Interviewer: How does a binder grip a surface that mixes aromatic rings, which favor burial, with acidic groups, which need water or polar partners? That is the problem posed by this site on a DUF6881 domain-containing protein from Flavobacterium.

The target: MKYYKINWTHEFIEEPFLVFIEINENGFEEKKIEFYKDSVIKIASNDFERETFLNPDKFYIEDYNYQSYKERISAVEISKIYFNMEWEKAIHMQCTNMPL

The starting nanobody, numbered sequentially along its chain: QVQLQESGGGLVQAGGSLRLSCAASERIDSKYNVGWFRQGPGKEREFAAAIRQIPWRLYYADSVKGRFTISRDNDKNTVYLQMNSLKPDDTAVYYCAAVKVDLSGGLRSESDYDYWGQGTQVTVSS

The predicted pose of the binder on its target:
């Protein structure tokens, strides 16, 4: 398993600005956390895709370092411990915000 | 420069399913964001669905959420629109559209896209 932090700088209202992903040995997403403006957090896993979706294609880190007129994207590898801390926080928030 | 060709349209009964294909003349996967639009009889062309490549994101019009699924096959250089639970109101010409990733902004408006296919007719009978 590998873990990445993706920073997405943009002016789009509806898009996340920070994304964390867990990547399996075959290069596919297994968990994702998206941070939105106004403190909204969305998560996905193989068991849970209510608010956002896992990418069905292989992850290539080299695709995540570019800049254009409207956006900048960068990605860095992070530790399993760092990712799991963020994941547990996000899961806790989702449980407290789940519809009755 | 990219050329787009839609296929898979036809006549289907309400409640049925169709899968549209958008084949591209050059590699799409990391170069173009892709969308589907539709134009019903006497209506303006409206957004249906889109896929952003990097970061990977999916977008749907509220009218098709839960019924339509956009996907891609990078080996075949093709984007698909799976349409389930079709209704007569889904009758339209469906258009595939593309824009280079480095020129992209939003993906929900016609003006967000530079390249367009010729369209494929979908007719849903009651």
């Amino acid at each position: 398993m590998k873990y990445y932090k993706i920073n997405w700088t943009h002016e789009f209202i509806e898009e996340p600005f920070l994304v964390f992903i867990e990547i399996n040995e075959n290069g596919f997403e297994e968990k994702k956390i998206e941070f939105y403006k106004d403190s909204v957090i969305k998560i996905a896993s193989n068991d849970f895709e209510r608010e956002t979706f896992l990418n069905p294609d292989k992850f290539y880190i080299e695709d995540y370092n570019y800049q254009s007129y409207k956006e900048r994207i960068s990605a860095v590898e992070i530790s399993k411990i760092y990712f799991n801390m963020e994941w547990e926080k996000a899961i806790h928030m989702q449980c407290t915000n789940m519809p009755l | 420069q990219v050329q787009l060709q839609e296929s898979g349209g036809g006549l289907v009964q309400a409640g049925g399913s169709l899968r549209l294909s958008c084949a591209a003349s050059e590699r799409i996967d990391s170069k173009y964001n892709v969308g589907w639009f539709r134009q019903g009889p006497g209506k303006e062309r409206e957004f249906a669905a889109a896929i952003r490549q990097i970061p990977w994101r999916l977008y749907y019009a509220d009218s098709v959420k839960g019924r339509f699924t956009i996907s891609r096959d990078n080996d075949k250089n093709t984007v698909y629109l799976q349409m389930n639970s079709l209704k007569p109101d889904d009758t339209a010409v469906y258009y595939c559209a593309a824009v280079k990733v480095d020129l992209s902004g939003g993906l929900r408006s016609e003006s967000d896209y530079d390249y367009w296919g010729q369209g494929t007719q979908v007719t849903v009978s009651s």

Designer: The structures and binding effects are all predictions and may be mistaken. At the start, CDR2 lies against the target's Trp8, Phe53 and Tyr64, while binder arginines pair with its Glu14, Glu15, Glu34 and Asp57. Each mutant is compared with the template, the best design so far.

Interviewer: What does Asp102Gly do in CDR3?

Designer: Predicted affinity is higher, and this becomes the template. Aspartate only grazes target Ser68, whereas glycine hydrogen-bonds to it through the backbone. Losing the side chain may let the loop approach more closely.

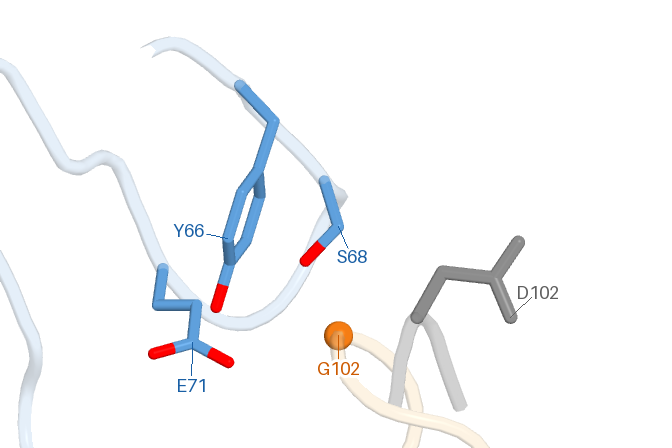
Asp102Gly near target Tyr66, Ser68 and Glu71, with the old side chain gray, the new one orange and target residues blue. Dashes in these pictures mark polar contacts in a single prediction; the discussion ignores those that don't recur across predictions.

Interviewer: And Ile54Val, in CDR2?

Designer: It is predicted to be tolerated, without gain, so isoleucine stays. The smaller valine preserves the packing against target Asp63 and Tyr64 and the backbone hydrogen bond to Tyr66, which it also rests against.

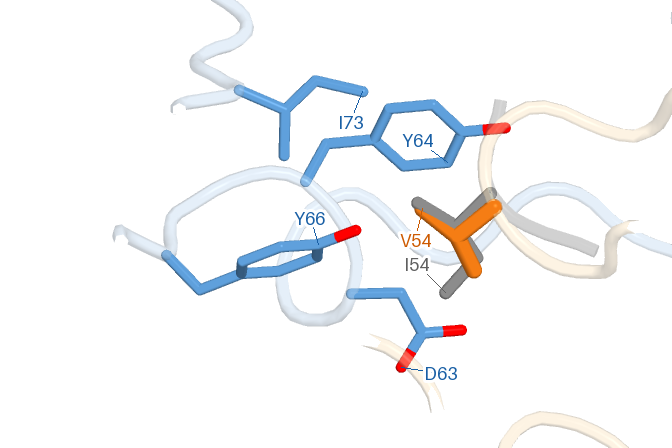
Ile54Val beside target Asp63, Tyr64 and Tyr66.

Interviewer: What about Leu103Thr in CDR3?

Designer: This mutant is expected to be a weaker binder. Leucine's backbone hydrogen-bonds to target Lys70, while threonine makes no lasting contact. Branching close to the backbone may alter the loop's shape.

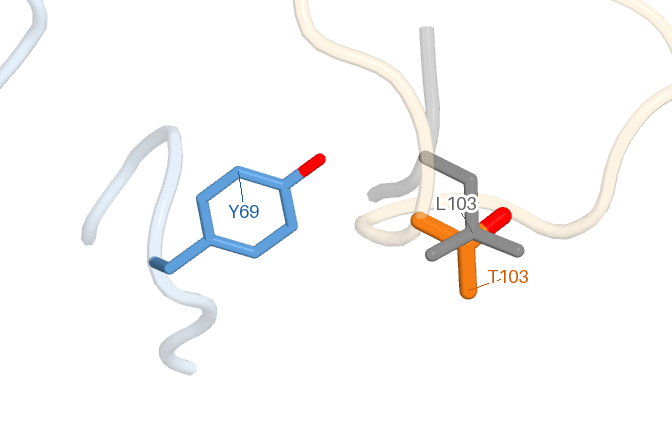
Leu103Thr beside target Tyr69.

Interviewer: How does Ile54Gly fare?

Designer: It underperforms in silico. The backbone bond to target Tyr66 survives, but packing against Asp63 and Tyr64 disappears, suggesting that side-chain contact matters here.

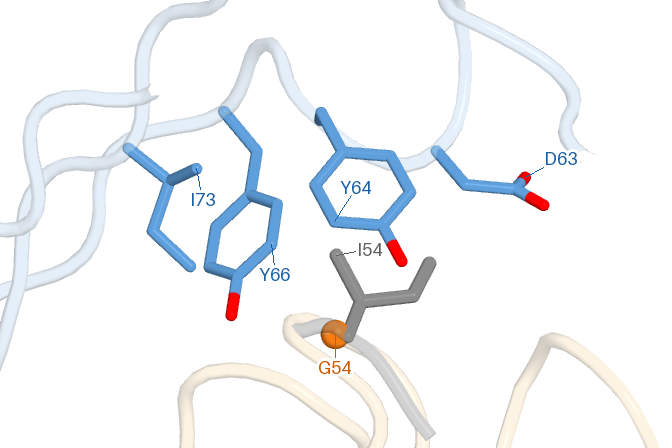
Ile54Gly with target Asp63, Tyr64 and Tyr66.

Interviewer: And next door, Pro55Leu?

Designer: The edit is predicted to be advantageous and joins the template. Proline touches target Trp8 and Ile73. Leucine keeps Trp8, trades Ile73 for Val19 and Tyr64, and adds a backbone hydrogen bond to Tyr64. It probably fills this hydrophobic patch better, though binder Ile54 loses its bond to target Tyr66.

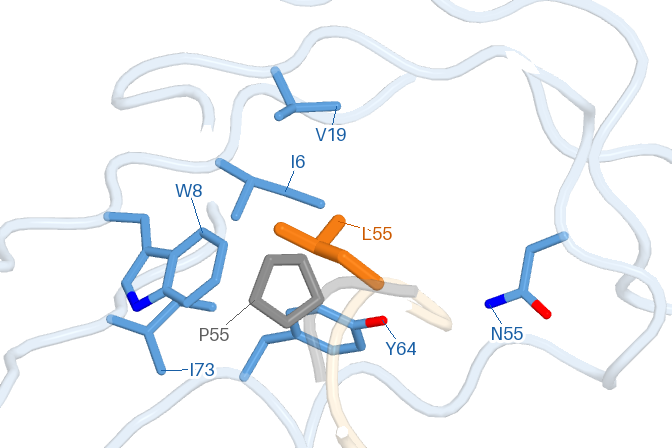
Pro55Leu among target Trp8, Val19, Tyr64 and Ile73.

Interviewer: What happens with Gly102Tyr?

Designer: Predicted affinity is lower. Glycine's backbone bonds to target Ser68 and Glu71 in this template, whereas tyrosine merely brushes Ser68 and Tyr69. The ring may hold the backbone away.

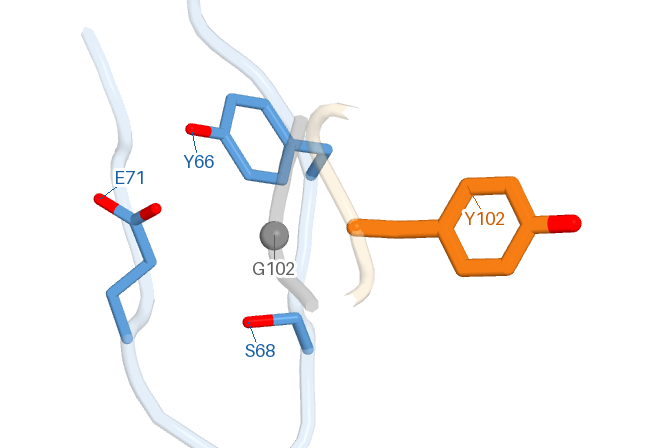
Gly102Tyr near target Tyr66, Ser68 and Glu71.

Interviewer: And Ile54Met?

Designer: It is expected to hurt. Isoleucine now sits against target Trp8, Tyr64, Tyr66 and Ile73, and methionine retains all but Trp8. Its flexible chain may also cost more to hold still.

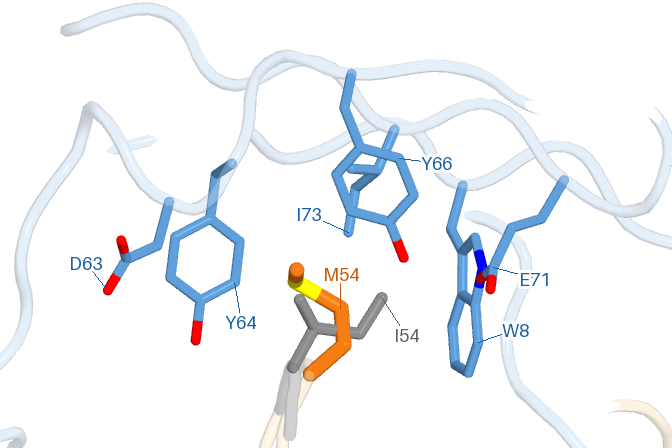
Ile54Met among target Trp8, Tyr64, Tyr66 and Ile73.

Interviewer: What does Arg52Tyr do in CDR2?

Designer: Predicted affinity is far lower. Both residues lie against target Trp8 and Phe12, and tyrosine even hydrogen-bonds to Glu71, but binder Leu55 loses its backbone bond to target Tyr64. The contacts hardly explain so large a drop; perhaps this aromatic, acidic neighborhood favors a positive charge.

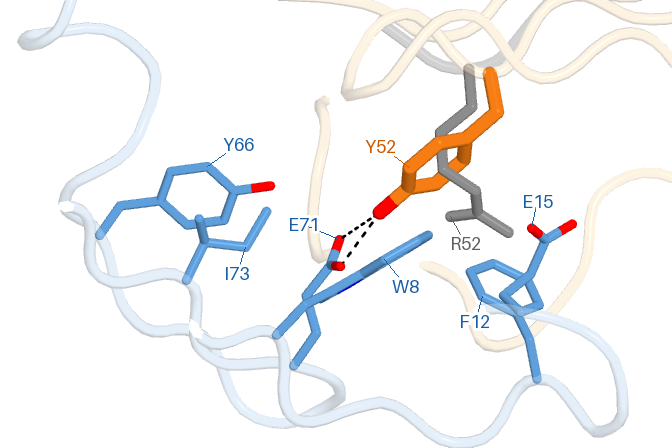
Arg52Tyr with target Trp8, Phe12 and Glu71.

Interviewer: How about Ser104Leu in CDR3?

Designer: It is predicted to be severely damaging. Serine skims target Phe12, Lys70 and Glu71, while leucine presses against Glu71. Binder Gly102 loses its bond to target Ser68, and binder Ile54 its contact with target Ile73, so the bulk may displace the loops.

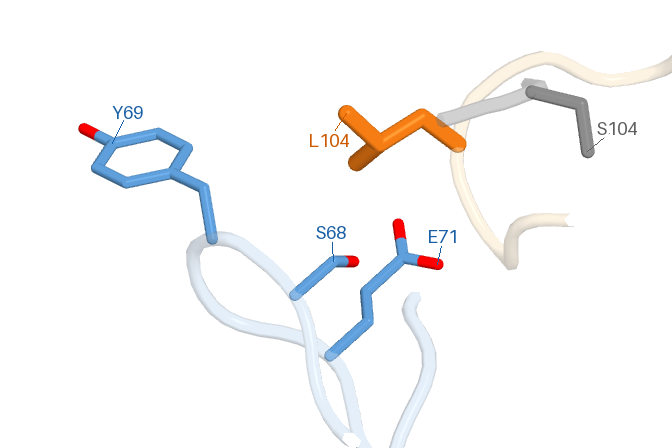
Ser104Leu near target Ser68, Tyr69 and Glu71.

Interviewer: And Tyr59Gln in CDR2?

Designer: The mutant underperforms in silico. Tyrosine covers target Glu14 and Glu15 and hydrogen-bonds to Glu15. Glutamine offers only a hydrogen bond to Glu14, apparently too little to replace the ring.

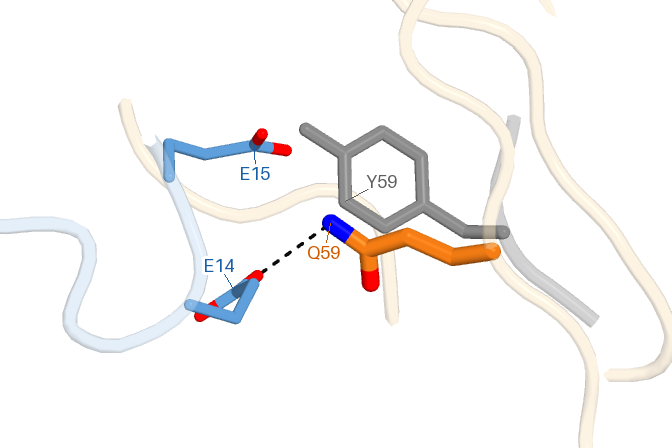
Tyr59Gln beside target Glu14 and Glu15.

Interviewer: What about Ile54Pro?

Designer: This mutant is expected to be a stronger binder and becomes the template. Proline keeps target Tyr64 and Ile73, exchanges Trp8 and Tyr66 for Asp63, and makes backbone hydrogen bonds to target Asn55 and Tyr64. Binder Ser30 gains a hydrogen bond to target Asp63, and binder Arg52 a salt bridge to target Glu71. Binder Leu55 shifts from target Val19 to Ile73 and loses its backbone bond. Proline's rigid ring may set a favorable loop shape.

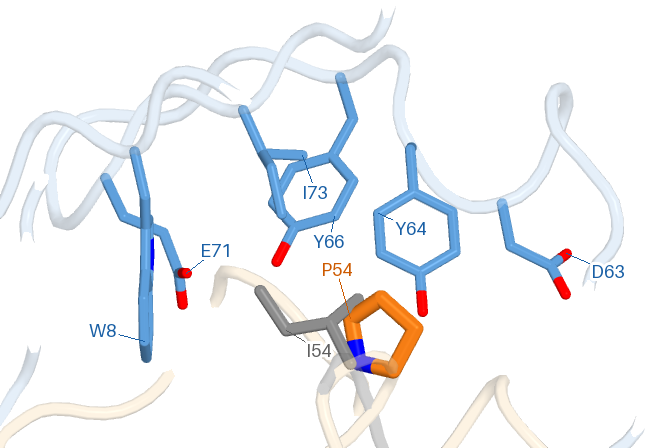
Ile54Pro among target Asp63, Tyr64, Tyr66 and Ile73.

Interviewer: How does Ser104Phe fare?

Designer: Predicted affinity is lower. Phenylalanine leans on target Phe12 and Lys70, which serine scarcely reaches, but binder Arg52 loses its salt bridge to target Glu71. Again, bulk here seems to disturb contacts elsewhere.

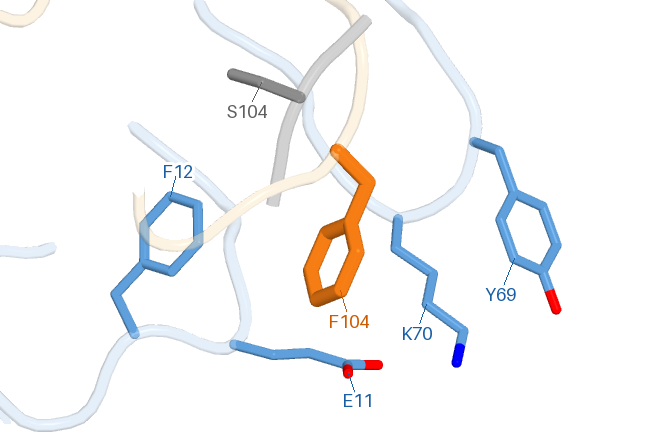
Ser104Phe near target Phe12 and Lys70.

Interviewer: And Leu55Val?

Designer: It is expected to hurt. Leucine spans target Trp8, Tyr64 and Ile73, whereas valine, probably too short, reaches only Trp8. The binder also loses Ser30's hydrogen bond and Arg52's salt bridge.

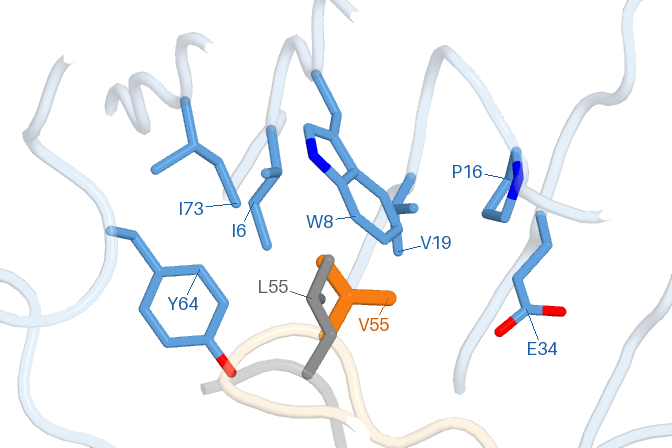
Leu55Val with target Trp8, Tyr64 and Ile73.

Interviewer: What of Leu55Ile?

Designer: It underperforms in silico. Isoleucine keeps target Trp8 and Ile73 and adds Ile6 and Val19, yet misses Tyr64. As it matches leucine in size, shape is the likely difference.

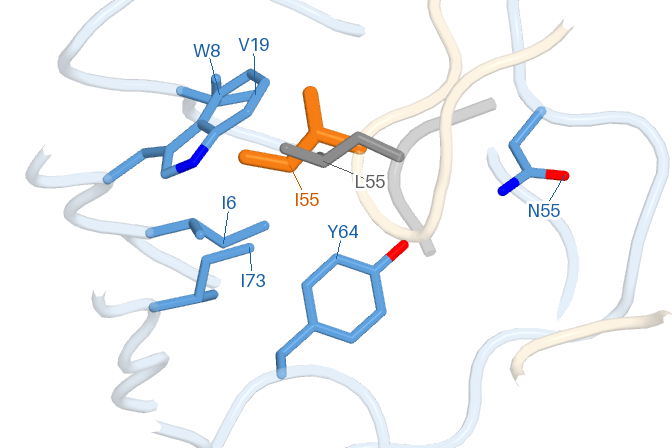
Leu55Ile among target Ile6, Trp8, Val19 and Tyr64.

Interviewer: What does Gly102Glu do?

Designer: It is predicted to be damaging. The backbone bond to target Ser68 gives way to a glancing contact. Aspartate and tyrosine look similar, which suggests the obstacle is having a side chain, charged or not.

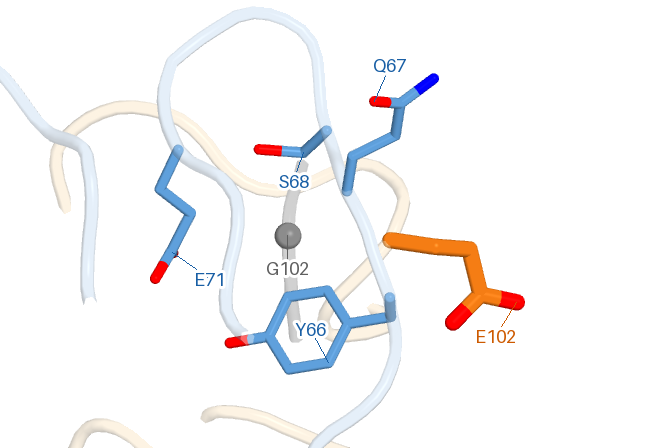
Gly102Glu near target Tyr66, Ser68 and Glu71.

Interviewer: And Leu103Phe?

Designer: Predicted affinity is about the same, so the template stands. Leucine now only grazes target Lys70. Phenylalanine rests on target Tyr69 and bonds to it through the backbone, but binder Arg52 loses its salt bridge, possibly offsetting that.

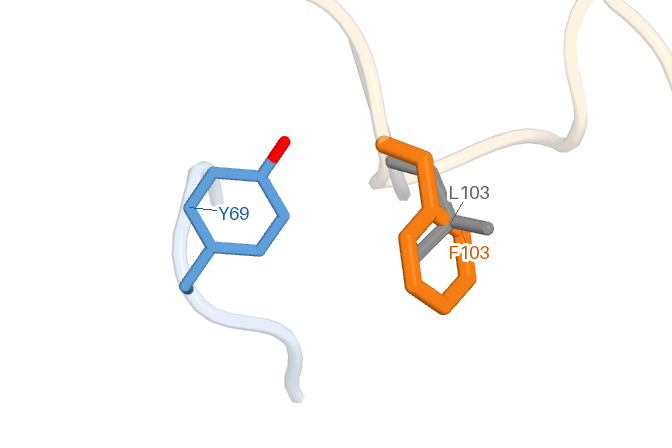
Leu103Phe beside target Tyr69.

Interviewer: How about Leu55Phe?

Designer: It is predicted to be tolerated, with no advantage, so leucine stays. Phenylalanine retains target Trp8, Tyr64 and Ile73 and adds Ile6 and Val19, while binder Arg52 loses its salt bridge. Leucine and phenylalanine both reach target Tyr64, which may set them apart from proline, valine and isoleucine.

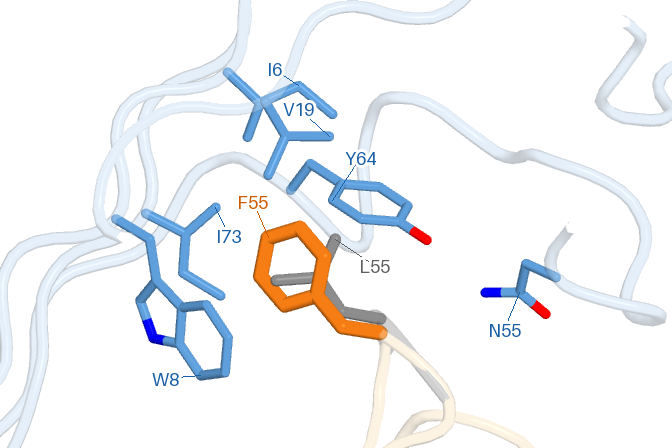
Leu55Phe among target Trp8, Val19, Tyr64 and Ile73.

Interviewer: Which design is best overall?

Designer: The one carrying Ile54Pro, Pro55Leu and Asp102Gly. Its predicted affinity is far higher than the starting design's, and its interface is modelled with confidence.

Its sequence: QVQLQESGGGLVQAGGSLRLSCAASERIDSKYNVGWFRQGPGKEREFAAAIRQPLWRLYYADSVKGRFTISRDNDKNTVYLQMNSLKPDDTAVYYCAAVKVGLSGGLRSESDYDYWGQGTQVTVSS

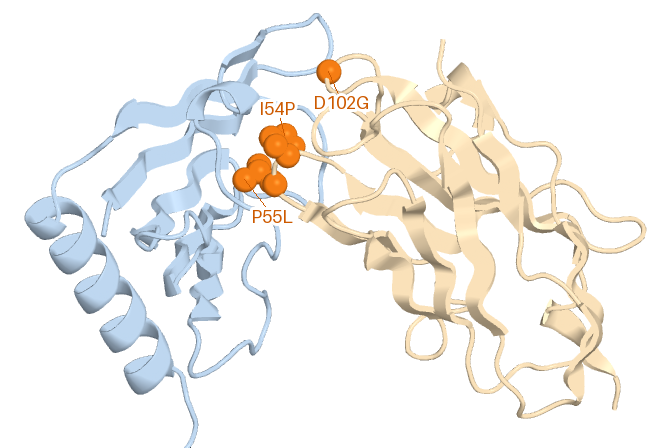
The final complex, with the target pale blue, the binder pale orange and side chains that differ from the start as orange spheres.

Interviewer: So what does this target want from a binder?

Designer: The predictions favor an interface centered on CDR2: rigid proline at 54, and leucine or phenylalanine at 55 to span target Trp8, Tyr64 and Ile73. They favor arginine at 52, beside target Trp8, Phe12 and Glu71, and tyrosine at 59, against target Glu15. The binder's Trp56 and Leu58 cover target Phe53, and its Lys31, Arg57, Arg72 and Arg108 pair with the target's acids, though no mutant tests these.

In CDR3, the predictions favor glycine at 102 for backbone contact with target Ser68, leucine or phenylalanine at 103, and small serine at 104. They argue against side chains at 102, threonine at 103, bulk at 104, glycine or methionine at 54, and beta-branched residues at 55.